The surface that this nanobody covers on iron sulfur cluster assembly protein 1 is made largely of β-strands and their adjoining loops, where exposed hydrophobic side chains and glycines lie beside lysine and arginine. All structures and binding effects described here are computed predictions, and none is an experimental observation.

The target sequence is: MLTPFNNFFQQRQNYHSSVIDHFENPRNVGSYDKSANDVGTGLVGAPACGDVMKLQIKVENDIIKDAKFRTFGCGSAIASSSLATEWIKGKSISDSLKITNKDIAKKLSLPPVKLHCSMLAEDAIKAAISDYQKKNGL

The starting binder, which serves as the first lead, is: EVQLVESGGGLVQPGRSLTLSCAASGFTVSDYIMGWYRQAPGKQRELVAAIDGSLTFYADSVKGRFTISRDNAKNSIYLQMNSLRPEDTALYYCAADSETGFKQYWGQGTQVTVSS

Predicted structure:
């Protein structure tokens, strides 16, 4: 408990400028009413690192019209969430499911010790879409 | 001014149950992602469960045995721990993350010891 996870983000690893940008200027922070049928919500966690990610999509005619996130975790988890929401806006559900942790990790140039953050973002997208589809009998 | 106070820990025999409580002040629990974490001696702190509204997440090691819940009237969250095992022995922490991002609040923890 004496050393929080944030210390790993602050240690002498060189993060790509895109991680710093998304961490300092996160896109789409916030939330929607989870009960709405046009909203899908994913709540996922990574127990070993302690990260929790909530990602929400608002869907109209199979298109993600908007997305929001909240993340309890390190800067790389926040950056991954921020990028994920930015990427899925305007895409169909099927195209959003093609986004992988490798795509996110590559875009953010994540160091190997932080690759779980991109996996969590992929999981969050899938969970949000699954929730939306279940609510709508799909 | 934000405080999280855990209670309900103790020494219990394997197979028994405990309920942990976390009382929050300085914010409204329904506005936050709330979670239970634990740290066993010599190990890293790990996420046990999280709650945001009606949505919950559980670590695989506790799924089916532990239940996180929220009581908005008492501004509190709970962790019902059933079928306790010696490997559940740890200091359990309540945590909250603000809606506007990036500030984490932690309690001081409550000890759970599962032993014969």
């Amino acid at each position: 408990m004496l050393t929080p996870f944030n210390n790993f983000f602050q240690q002498r690893q060189n993060y790509h400028s895109s991680v710093i940008d998304h961490f300092e200027n996160p896109r789409n922070v916030g939330s929607y009413d989870k009960s709405a049928n046009d909203v899908g919500t994913g709540l996922v966690g990574a127990p070993a690192c302690g990260d929790v990610m909530k990602l929400q999509i608002k869907v109209e005619n199979d298109i993600i019209k908007d997305a929001k996130f909240r993340t309890f975790g390190c800067g790389s988890a926040i950056a991954s969430s921020s990028l994920a929401t930015e990427w899925i806006k305007g895409k169909s559900i099927s195209d959003s499911l093609k986004i992988t942790n490798k795509d996110i990790a590559k875009k953010l140039s994540l160091p190997p010790v932080k690759l779980h953050c991109s996996m969590l973002a992929e999981d969050a997208i899938k969970a949000a879409i699954s929730d939306y589809q279940k609510k709508n009998g799909l | 001014e934000v405080q999280l106070v855990e209670s309900g820990g103790g020494l219990v025999q394997p197979g028994r149950s405990l309920t942990l409580s976390c009382a929050a002040s300085g914010f409204t629990v329904s506005d936050y992602i709330m979670g239970w974490y634990r740290q066993a001696p010599g190990k890293q702190r790990e996420l046990v469960a999280a709650i945001d509204g009606s949505l919950t997440f559980y670590a695989d090691s506790v799924k089916g045995r532990f239940t996180i819940s929220r009581d908005n009237a008492k501004n509190s969250i709970y962790l019902q721990m059933n079928s306790l095992r010696p490997e559940d022995t740890a200091l359990y922490y309540c945590a909250a993350d603000s809606e506007t991002g990036f500030k984490q609040y932690w309690g001081q923890g409550t000890q759970v010891t599962v032993s014969s």

Numbering runs sequentially along each chain and follows no antibody scheme. At the start, binder L47 and F57 lie against the target stretch from V44 to P47, while binder Y37, A95, D97, Q104 and W106 gather around target F72. Binder D52 forms a salt bridge with target K54, and both CDR1 and CDR3 meet target R70.

Carrying T56W and Q104M in the first round, the binder is predicted to match the current lead. In CDR2, W56 only grazes target L43, as threonine does, and in CDR3, M104 takes over the glutamine's contact with target F72. Binder A95 and W106 lose touch with that ring, and binder I33 with target R70, at no apparent net cost. Neither edit is kept.

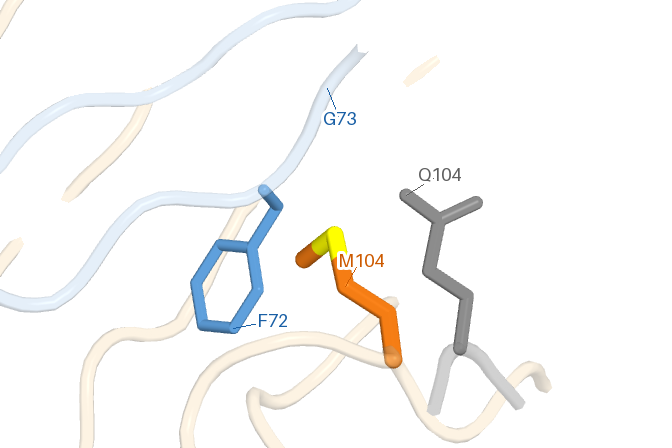
Q104M is shown beside target F72 and G73, with the old side chain gray, the new one orange and target residues blue. Throughout, dashed lines are the polar contacts of just the one model drawn; only those that persist from model to model count as bonds in the text.

In round two, predicted binding by the S54E and L55A variant surpasses that of the current lead, which it replaces. E54 reaches target K34, where serine has no stable contact, while the smaller A55 gives up target T41 but retains K34 and L43. Binder I33 gains target T71 and F72, and binder D52 settles against target R70. Either a favorable charge near the lysine or less bulk in CDR2 could be responsible.

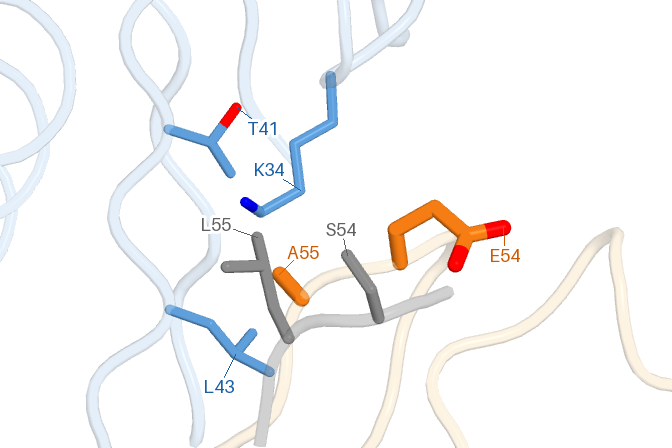
L55A and S54E are shown with target K34, T41 and L43.

Computed binding for I33L and A55D, in round three, is essentially unaltered. In CDR1, L33 keeps target V52 but loses R70, T71 and F72, whereas D55 forms salt bridges with target K34 and K54. The added charge pairs may offset the lost packing, and the current lead stays.

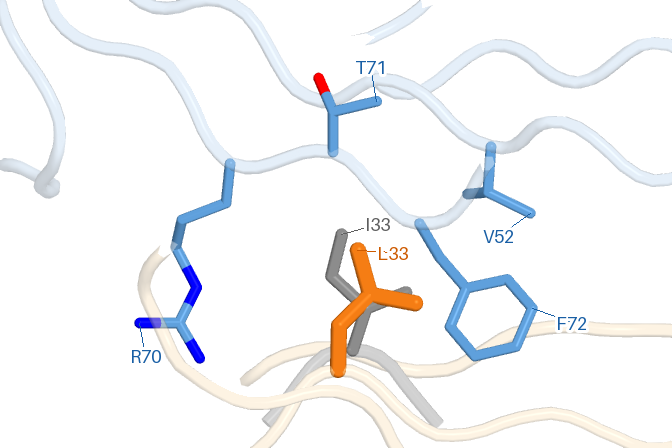
I33L is shown with target V52, R70, T71 and F72.

Bearing E54Q, T56W and G101S in round four, the binder is expected to bind less strongly. Q54 still touches target K34, and W56 remains peripheral, but S101 loses the glycine's faint contacts with target T71, G73 and I78. Nearby in CDR3, D97 loses its hydrogen bond to target G73 and E99 its salt bridge to target R70, suggesting a disturbed loop. All three edits are dropped.

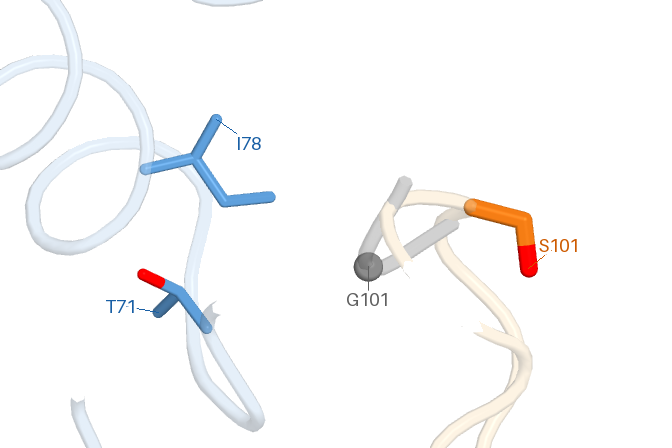
G101S is shown with target T71 and I78.

Round five pairs D52W with D97W, which together seem not to matter for predicted binding. W52 trades salt bridges with target K54 and R70 for packing across target S31, K34, T41, K54 and Q56. W97 meets target V52 as well as F72 but lacks the hydrogen bond to G73. The pose shifts, so broader packing may compensate in a different arrangement. The current lead is retained.

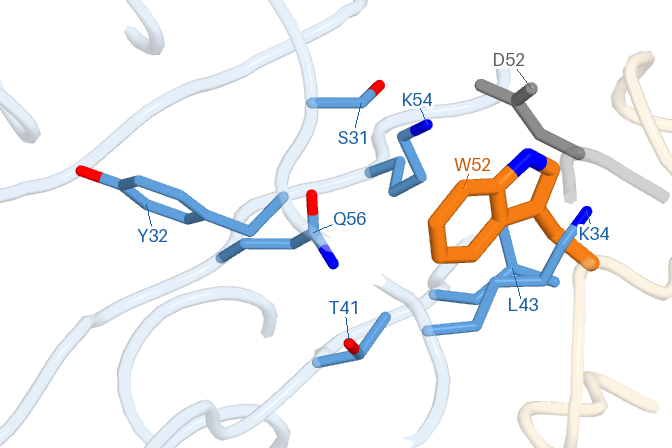
D52W is shown with target S31, K34, T41, K54 and Q56.

Carrying D97T and F102K in round six, the binder forms a stronger modelled interaction and becomes the current lead. T97 stays against target F72 without the aspartate's bond to G73. K102 gives up the phenylalanine's contact with target F5, keeps F23, and hydrogen-bonds to the backbone of target F23 and E24. An amine suits the carbonyls of these helical residues, although removing a charge beside the F72 ring may also contribute.

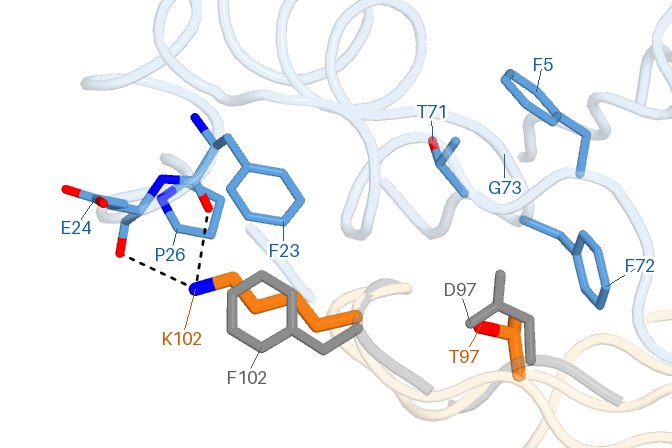
F102K and D97T are shown with target F5, F23, E24, F72 and G73.

In round seven, predicted binding by the F57S and A95Y variant trails far behind the current lead, and both edits are discarded. Binder F57 spans target L43, V44, G45 and P47, but serine reaches only L43, adding a hydrogen bond to its backbone. Y95 gains target V52 alongside F72. Losing the aromatic cover is a plausible cause, though the tyrosine's bulk cannot be excluded.

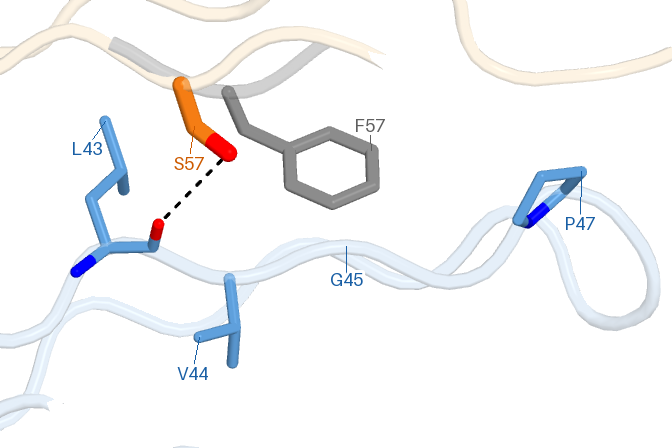
F57S is shown with target L43, V44, G45 and P47.

For E54D and Q104K in round eight, computed binding is about the same, and neither is adopted. D54 brushes target K34, where E54 by now has no lasting contact. K104 preserves both the packing against target F72 and the hydrogen bond to the G73 backbone, as befits another flexible chain ending in a donor.

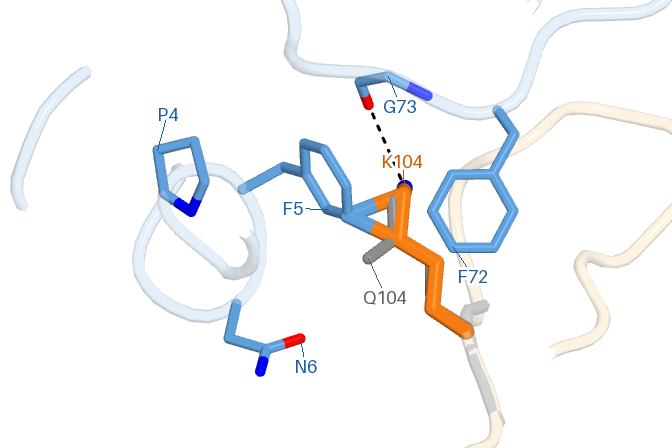
Q104K is shown with target P4, F5, N6, F72 and G73.

With D52N and G101S in round nine, the binder is predicted to hold the target less strongly, so the current lead stands. N52 replaces salt bridges to target K54 and R70 with a hydrogen bond to K54, while S101 now bonds to the backbone of target T71. The lost charge may outweigh that gain, but G101S also features in round four and may carry its own cost.

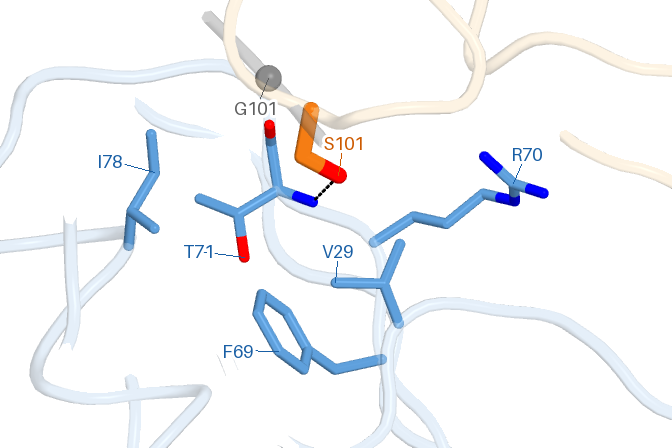
G101S is shown with target V29, F69, R70, T71 and I78.

Round ten combines D52R and F57N, which seem to hurt predicted binding severely and are not kept. The variant cannot be placed reliably on the target, so its contacts are unknown. Presumably arginine is unwelcome beside target K54 and R70, and asparagine cannot supply the phenylalanine's broad packing.

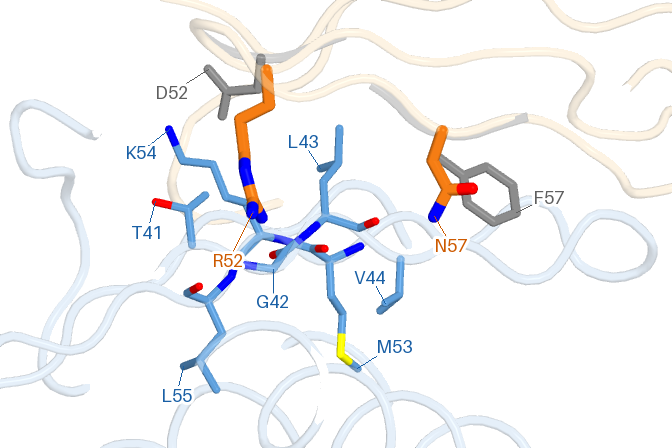
D52R and F57N are laid onto the earlier design's pose, near target T41, L43, V44 and K54.

Carrying T56S and Q104W in round eleven, the binder forms a far weaker predicted interaction, and both edits are set aside. Position 56 still only skims target L43. W104 touches target F5 and F72 but loses the hydrogen bond to G73, and binder I33 parts from target V52. Since methionine and lysine are tolerated at 104, the rigid bulk of tryptophan is the likelier problem.

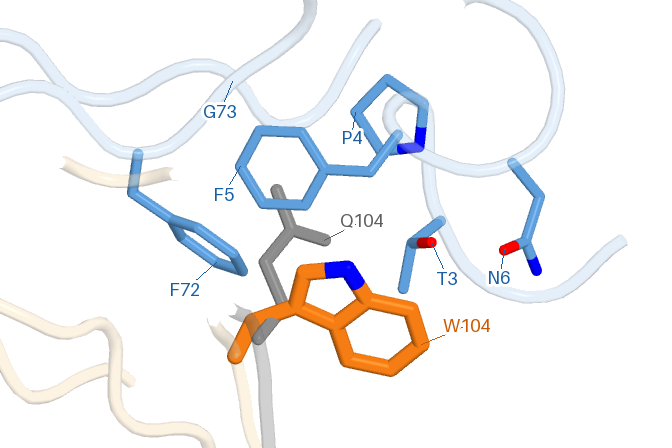
Q104W is shown with target P4, F5, F72 and G73.

In round twelve, modelled binding by the A50V, F57D and E99D variant falls far below that of the current lead, which remains. V50 adds target L43 to its contact with V52, and D99 forms a salt bridge with target R70. D57, however, exchanges all of the ring's packing for a hydrogen bond to the target G45 backbone. A carboxylate probably suits this nonpolar patch poorly.

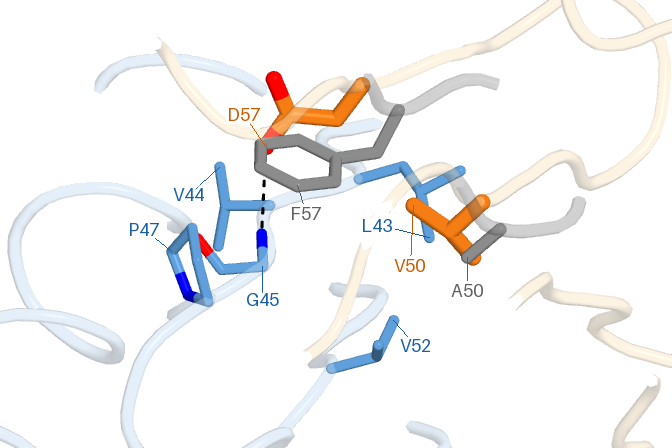
F57D and A50V are shown with target L43, V44, G45, P47 and V52.

Computation gives tighter binding for E54G, T97A and S98N in round thirteen, making this variant the current lead. G54 lightly touches target K34, A97 keeps target F72, and position 98 has no steady partner before or after. Elsewhere, binder A55 regains target K34 and binder K102 gains target P26. The edited residues' own contacts do not explain the improvement, which may come from the loops settling differently.

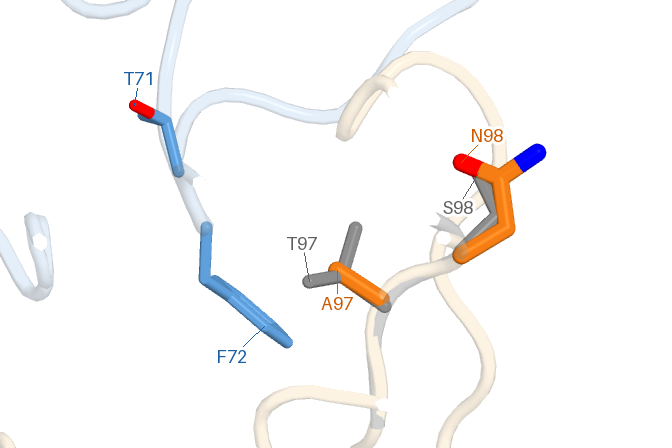
T97A and S98N are shown with target T71 and F72.

Bearing Y32G and T100Y in round fourteen, the binder has much the same predicted affinity, and neither edit is carried forward. Position 32 stays at the margin of target R70. Y100 lies against target P26, V29, F69 and I78, a patch that threonine scarcely reaches, but binder K102 loses its hydrogen bonds to target F23 and E24 and its contact with P26. These effects may cancel.

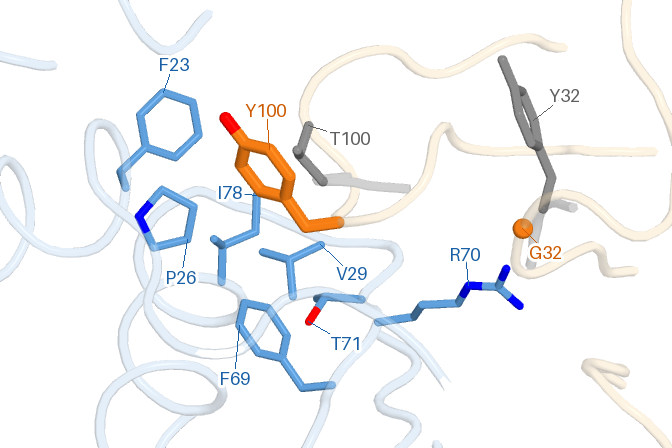
T100Y and Y32G are shown with target P26, V29, F69, R70 and I78.

Round fifteen brings F57V and A96Y, which appear to weaken modelled binding and are dropped. V57 retains only target L43, and Y96, like alanine, hardly meets target F72. Binder L47 also loses target G45, and binder D52 its salt bridge to target R70. Hydrophobicity alone seems insufficient at position 57 without the reach of a ring.

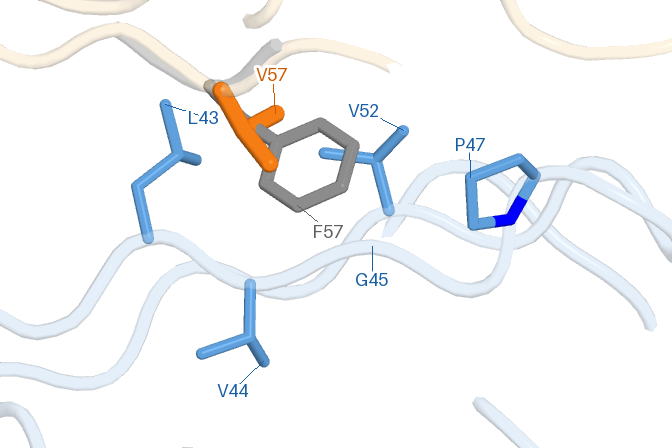
F57V is shown with target L43, V44, G45, P47 and V52.

The best design overall is that of round thirteen, which differs from the start by S54G, L55A, D97A, S98N and F102K and is predicted to bind far better.

Its sequence is: EVQLVESGGGLVQPGRSLTLSCAASGFTVSDYIMGWYRQAPGKQRELVAAIDGGATFYADSVKGRFTISRDNAKNSIYLQMNSLRPEDTALYYCAAANETGKKQYWGQGTQVTVSS

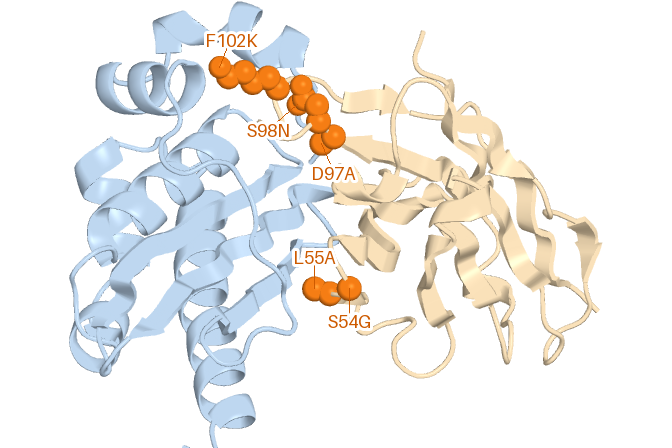
The whole final complex is shown with the target pale blue, the binder pale orange and the side chains that differ from the start as orange spheres.

The predictions favor a binder that covers the target's L43 to P47 stretch with an aromatic residue at 57, supported by framework L47, and surrounds target F72 with Y37, W106, small uncharged residues at 95 and 97, and a flexible side chain at 104. Around this core, they favor aspartate at 52 facing target K54 and R70, lysine at 102 reaching the backbone of target F23 and E24, and small residues at 54 and 55. Because the edits always come in groups, each preference is an inference. The most consistent warning is against replacing binder F57 with a smaller or polar residue. Tryptophan at 104, serine at 101, and asparagine or arginine at 52 also accompany weaker predicted binding, and extra contacts offer little when they displace existing ones.